Biochemist: Which surface of the target does this nanobody cover?

Structural biologist: Mostly a helix near the C-terminus and the loops beside it, on the UPF0235 protein IPK66_06805 from Rhodospirillales. The structures and binding outcomes are all predictions, with no measured affinity behind them.

Biochemist: The target sequence is MPFTLAADGVRVYLRVTPRARRAGIDGLKDDPDGVRFKVAVTAAAEDGKANAAVLALLAREWHLAKSDLAIIAGAGSRNKTIRIAGEGPDVLAALIHWSTARGLLGGLQDKRDG

The starting nanobody is QVQLVESGGGLVQPGGSLRLSCAASGFTFSKYLMSWVRQAPGEGFEWVSSIYTSGRTADGDSAKGRFTTSRDDAKNTLYLQMSNLQPEDTGVYYCATFDEDTGLRGTHSWGQGTQVTVSS

Predicted structure:
Amino acid sequence: MPFTLAADGVRVYLRVTPRARRAGIDGLKDDPDGVRFKVAVTAAAEDGKANAAVLALLAREWHLAKSDLAIIAGAGSRNKTIRIAGEGPDVLAALIHWSTARGLLGGLQDKRDG
Amino acid sequence: QVQLVESGGGLVQPGGSLRLSCAASGFTFSKYLMSWVRQAPGEGFEWVSSIYTSGRTADGDSAKGRFTTSRDDAKNTLYLQMSNLQPEDTGVYYCATFDEDTGLRGTHSWGQGTQVTVSS
């Protein structure tokens, strides 16, 4: 999963593509050190602009206040770590469902056992 | 009021099988994506699987090839059939639902969990 429970809430791992045609959360990237959300922003690669655009996108998609989100690692890197403040288990469950509803988690299987 | 009640856990030997159930009430079960999540002792939560309203499933890495998730909308029940259980599958298994319309701060419900212990 591109997110984990941590003492400070939930940590979310991103691979950011700046200067994209459209902003969005476009799938998963499988890296050697773990899985990341693929995130595109239209903003330039400069850390301040791309970072602000990432936080704004996530706040909108997740219906969060920007104050609930922080970049805690990788401010100058395409590989970023975001902290979501809050009750960690509740936020984690919400992320699992949000990600699953959008087809972003796991391999989809067509199983219809009743 | 939304309620989710997991059952079917227990002690099993390595290679064994268990079927977990989650009885749901207080909402229109057939309208919601449902998930299985587990927590091993002293570890964080791990996503096991989810099942869409269509009956399609999405499986986490630990579940692929060993666990089968199903739902019976007439009985408001979510199932997890687990096979070839190993010691690393030990933990508390929760069923969960989530109201997508309210984002990450929305109302979501967890059961109290059912204990699965895989030990020789």

Numbering runs sequentially along each chain, with no antibody scheme. What does Ser50Ala do in the nanobody's CDR2?

Structural biologist: It is predicted to bind worse, so the starting design stays. Ser50 rests against the target's Thr100, and alanine lacks its hydroxyl. The model cannot place the mutant reliably, which leaves the cause unclear.

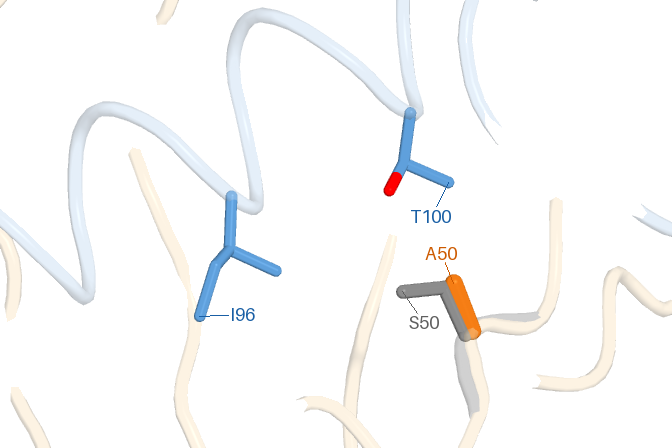
Ser50Ala near the target's Ile96 and Thr100, with the old side chain gray, the new one orange and target residues blue. Here and below, any dashes link polar atoms that lie close in one sampled model; a bond that most other predictions lack is treated as absent in the text.

Biochemist: And Ala58Glu, also in CDR2?

Structural biologist: The model makes binding less likely, with no dependable pose, and the mutation is dropped. Ala58 only grazes the target's Thr100, Leu105, Gly107 and Leu108. A larger, charged group may fit this uncharged patch poorly.

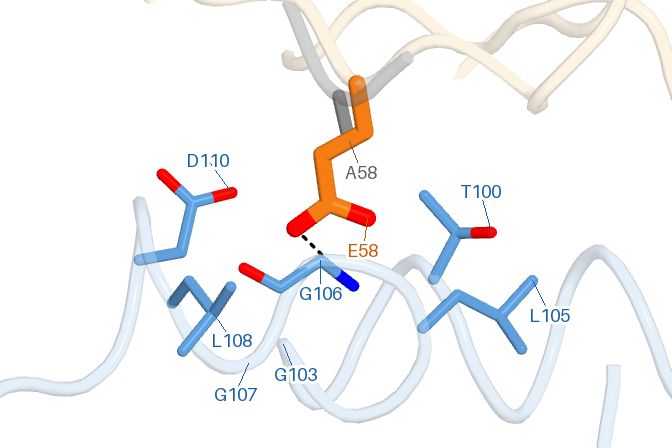
Ala58Glu with the target's Thr100 and Leu105 to Leu108.

Biochemist: What about His108Ser in CDR3?

Structural biologist: That is predicted to bind better and becomes the best design so far. Histidine lies against the target's Asp90, while serine keeps the contact and adds a hydrogen bond. A small hydroxyl seems well suited to that carboxylate. The binder's Trp110 also reaches the target's Pro89, although hydrogen bonds to the target's His63 and Ala85 go.

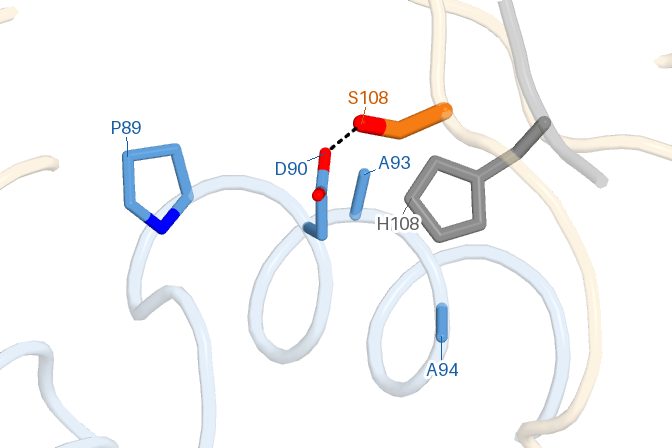
His108Ser beside the target's Asp90, Ala93 and Ala94.

Biochemist: With Ser108 in place, how does Tyr52Arg fare in CDR2?

Structural biologist: By the model it is far more likely to bind, and it takes over as the best design so far. Arginine preserves tyrosine's hydrogen bond to the backbone of the target's Thr100 and trades packing there for a salt bridge with the target's Asp113. Its length and positive charge probably bring that acid into play. Elsewhere, the binder's Glu100 pairs with the target's Arg102, and the binder's Thr102 hydrogen-bonds to the target's His63.

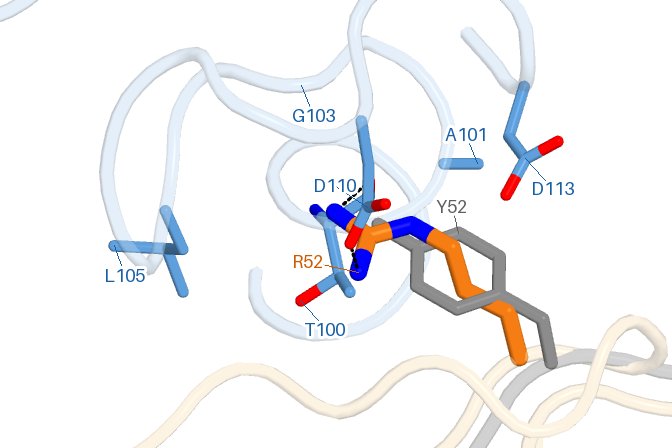
Tyr52Arg with the target's Thr100, Asp110 and Asp113.

Biochemist: Suppose that arginine becomes lysine, Arg52Lys?

Structural biologist: Predicted binding is about the same, so Arg52 stays. Lysine gives up the backbone hydrogen bond and the Asp113 bridge, but leans on the target's Thr100 and pairs with its Asp110. This suggests that a positive charge reaching either acid is what counts.

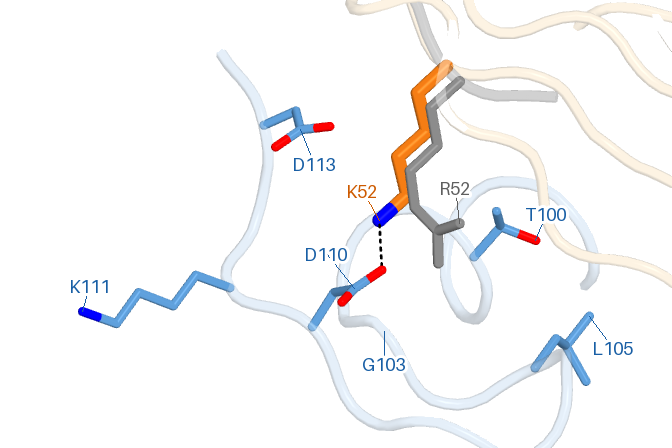
Arg52Lys among the target's Thr100, Asp110 and Asp113.

Biochemist: What happens in CDR3 with Gly103Phe?

Structural biologist: It is predicted to bind far worse and is discarded. Glycine skims the target's Glu61 to His63 and Trp98, whereas the ring presses against Trp62 and His63. Despite some new polar contacts, the binder's Arg52 loses its bridge and its Glu100 leaves the target's His97. The added bulk may shift the whole fit.

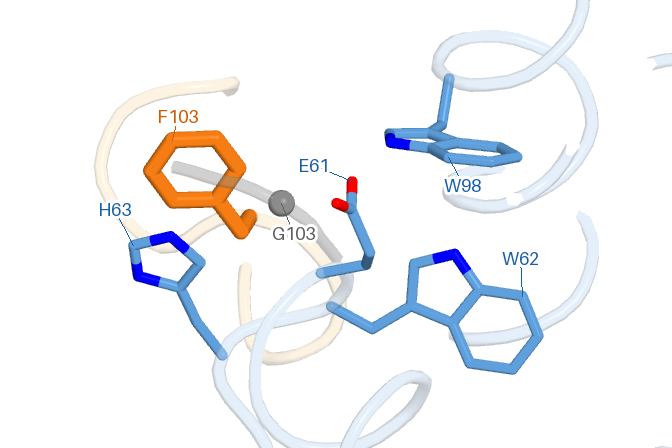
Gly103Phe next to the target's Glu61, Trp62, His63 and Trp98.

Biochemist: And Arg105Ile, further along that loop?

Structural biologist: Binding becomes much less likely in the model, so arginine remains. In the best design so far it lies against the target's His63. A shorter, branched, uncharged side chain may not reproduce that contact, but the mutant's placement is too uncertain to tell.

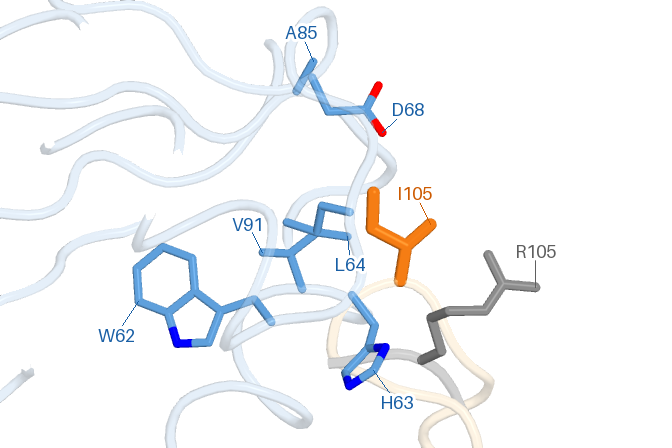
Arg105Ile laid onto the earlier design's pose, near the target's Trp62, His63, Leu64 and Asp68.

Biochemist: What does the CDR1 mutation Leu33Val do?

Structural biologist: The prediction is much worse binding, and Leu33 is kept. Like leucine, valine touches the target's His97 and Thr100, and it even adds Ala101, so local contacts don't explain the drop. Perhaps the shorter side chain reseats the nanobody, since the binder's Phe45 leaves the target's Leu92, its Phe98 leaves Ala93, and its Arg52 loses the backbone hydrogen bond.

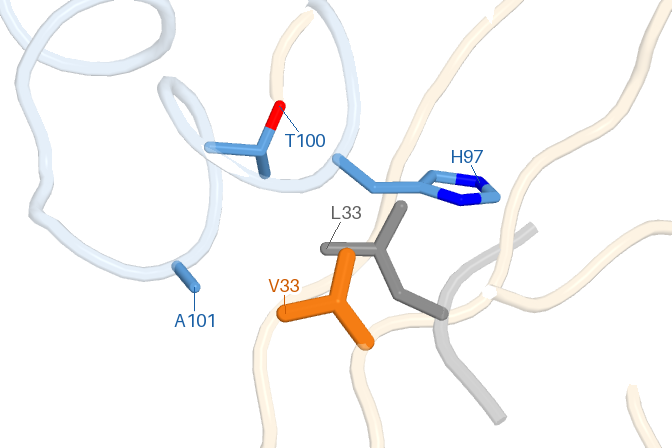
Leu33Val with the target's His97, Thr100 and Ala101.

Biochemist: Back in CDR3, how about Arg105Val?

Structural biologist: It is far less likely to bind, by the model, and is set aside. As with isoleucine, no trustworthy pose emerges. Valine is shorter still and may be unable to replace arginine against the target's His63.

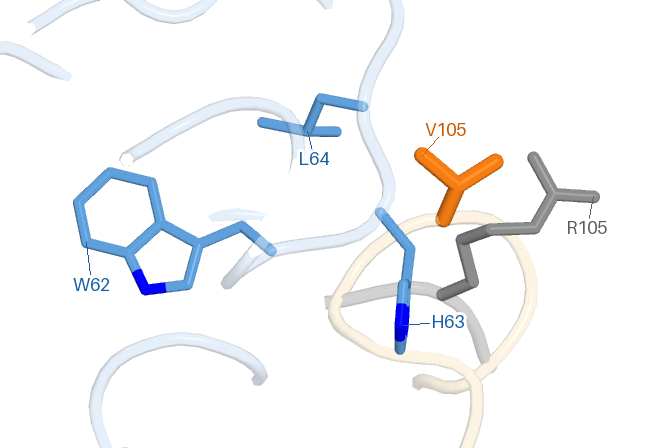
Arg105Val near the target's Trp62, His63 and Leu64.

Biochemist: How does Phe98Trp in CDR3 come out?

Structural biologist: Much worse in predicted binding, so phenylalanine stays. It covers the target's Ala93, Ala94 and His97, where small alanines leave room for a flat ring. Tryptophan misses Ala93, and both the binder's Arg52 bridge and its Glu100 contacts with His97 disappear. The larger ring seems a poor match for this stretch of helix.

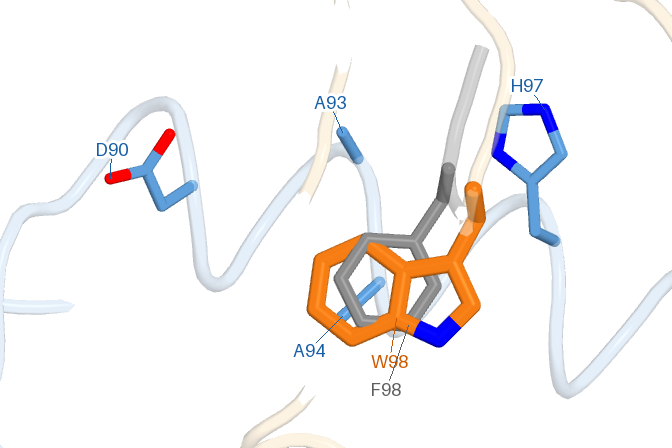
Phe98Trp over the target's Ala93, Ala94 and His97.

Biochemist: And Glu100Phe, two residues along the binder?

Structural biologist: That is predicted to bind far worse and isn't carried forward. Glutamate hydrogen-bonds to the target's His97 and forms a salt bridge with its Arg102. Phenylalanine can make neither bond, which plausibly explains why the model finds no convincing complex.

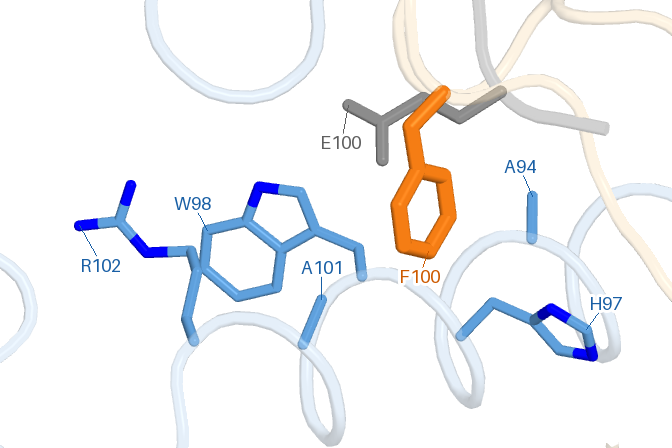
Glu100Phe beside the target's His97, Trp98 and Arg102.

Biochemist: What does the round with Arg52Ser give?

Structural biologist: A design much less likely to bind, according to the model, so Arg52 is retained. Serine holds no lasting contact with the target, where arginine reaches the Thr100 backbone and Asp113. The binder's Thr102 also parts from the target's His63. Serine presumably lacks both the reach and the charge.

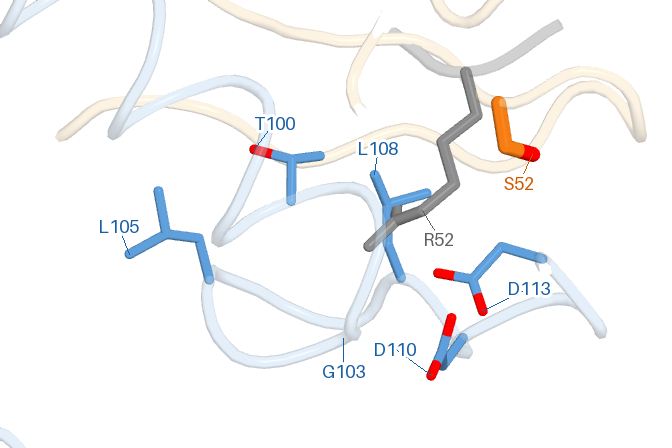
Arg52Ser with the target's Thr100, Asp110 and Asp113.

Biochemist: What if a CDR3 side chain is removed, as in Arg105Gly?

Structural biologist: Predicted binding is far worse, and the mutation is dropped. Glycine only brushes the target's Trp62 to Leu64. The binder's Glu100 and Thr102 lose their hydrogen bonds, and its Arg52 loses its bridge. Taken with isoleucine and valine, this suggests that arginine's long side chain steadies the loop against the target's His63, though any role for its charge is unresolved.

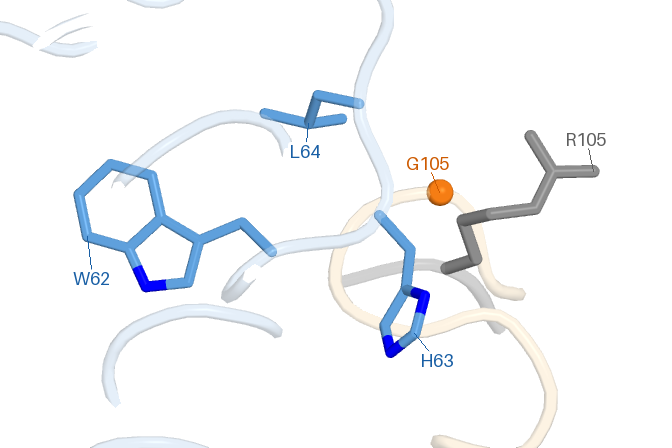
Arg105Gly alongside the target's Trp62, His63 and Leu64.

Biochemist: And Ala58Tyr in CDR2?

Structural biologist: The model rates binding as far less likely, so alanine stays. In the best design so far, Ala58 nestles against the target's Gly106. Tyrosine meets the target's Thr100 instead, while the binder's Ser50 loses that contact and its Glu100 loses the salt bridge. Since glutamate also fares worse here, space is probably limited.

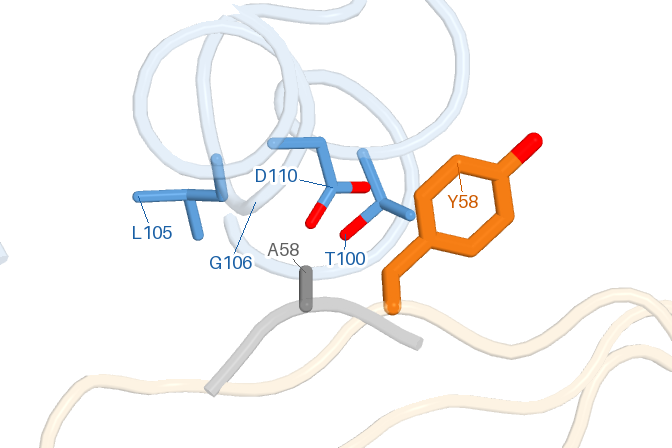
Ala58Tyr near the target's Thr100, Leu105 and Gly106.

Biochemist: How does Phe98Leu compare?

Structural biologist: It is predicted to bind much worse, without a reliable pose, and is not kept. Leucine is hydrophobic but lacks the flat face that phenylalanine lays over the target's Ala93, Ala94 and His97. Given the tryptophan result, both size and shape seem to matter.

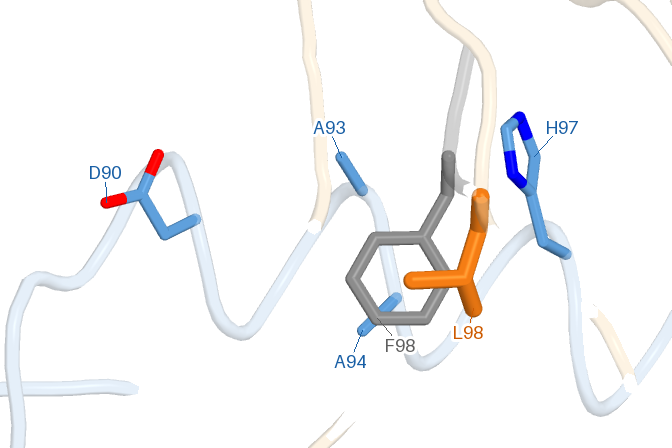
Phe98Leu by the target's Ala93, Ala94 and His97.

Biochemist: What about Arg52Gln?

Structural biologist: By the model, it is far less likely to bind, and arginine stays. Glutamine keeps the hydrogen bond to the target's Thr100 backbone but has no salt bridge, and the binder's Glu100 loses its bonds to the target's His97 and Arg102. Tyrosine makes that same backbone bond, while lysine matches arginine without it, so positive charge looks like the deciding feature.

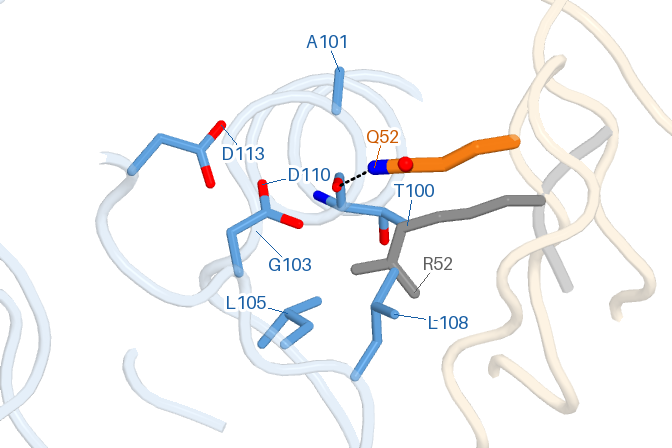
Arg52Gln among the target's Thr100, Asp110 and Asp113.

Biochemist: And the nearby CDR2 mutation Ser54Gly?

Structural biologist: Much worse binding is predicted, so Ser54 remains. Its hydroxyl hydrogen-bonds to the target's Asp113, whereas glycine makes no stable contact. The binder's Arg52 loses its bridge too, suggesting that serine helps hold the aspartate in place.

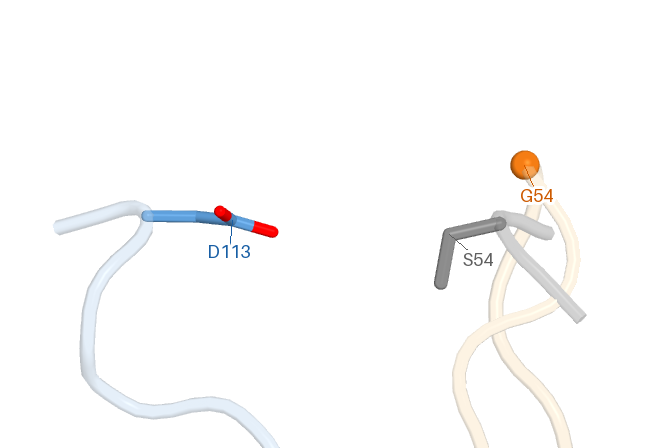
Ser54Gly with the target's Asp113.

Biochemist: What does Ser54Trp do there?

Structural biologist: It is far less likely to bind in the model and is discarded. For all its size, tryptophan finds no consistent contact in place of serine's bond to the target's Asp113. The salt bridges from the binder's Arg52 and Glu100 also go. As with glycine, the missing hydroxyl may be responsible.

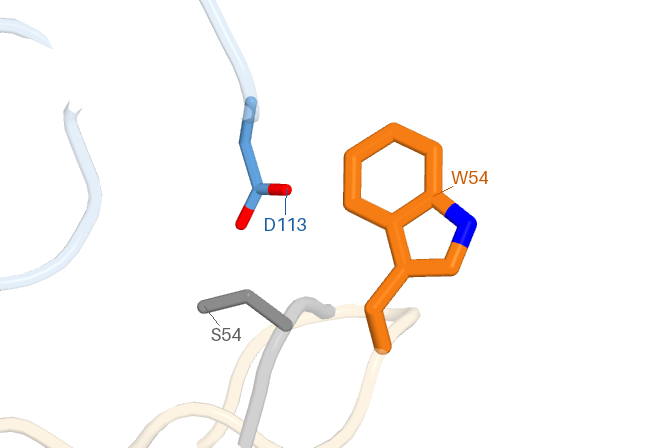
Ser54Trp with the target's Asp113.

Biochemist: Which design comes out best overall?

Structural biologist: The one carrying His108Ser and Tyr52Arg. It is predicted to bind far better than the start, and its interface is modelled with confidence.

Its sequence is QVQLVESGGGLVQPGGSLRLSCAASGFTFSKYLMSWVRQAPGEGFEWVSSIRTSGRTADGDSAKGRFTTSRDDAKNTLYLQMSNLQPEDTGVYYCATFDEDTGLRGTSSWGQGTQVTVSS

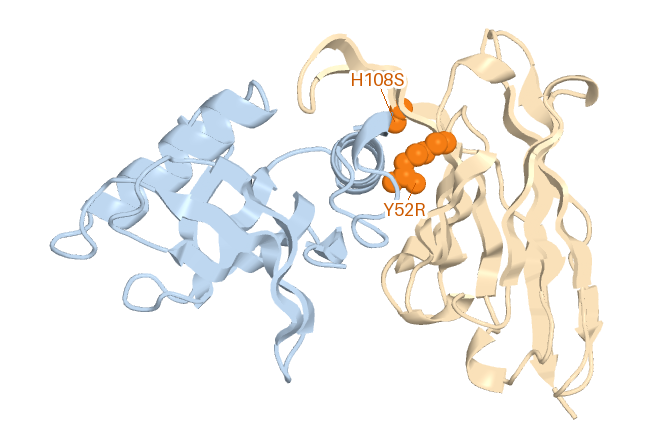
The final complex, with the target pale blue, the binder pale orange and the side chains of Arg52 and Ser108 as orange spheres.

Biochemist: So what does this target want from a binder?

Structural biologist: The predictions favor a closely fitted hydrophobic center with polar partners around it. The binder's Leu33 and Phe98 cover the target helix around His97, and its Leu104 sits among the target's Trp62, Leu64, Leu95 and Trp98. Framework residues Phe45, Trp47 and Trp110 extend that surface, though neither they nor Leu104 are varied here.

Around the center, the model favors arginine or lysine at binder position 52 for the target's Asp113 or Asp110, serines at 54 and 108 for the target's Asp113 and Asp90, and glutamate at 100 for the target's His97 and Arg102. It also prefers keeping the binder's Ser50 and its long Arg105. The changes it disfavors are adding bulk at binder positions 58 and 103, shortening Leu33 or Arg105, resizing Phe98, and removing the charges or hydroxyls that meet the target's charged residues.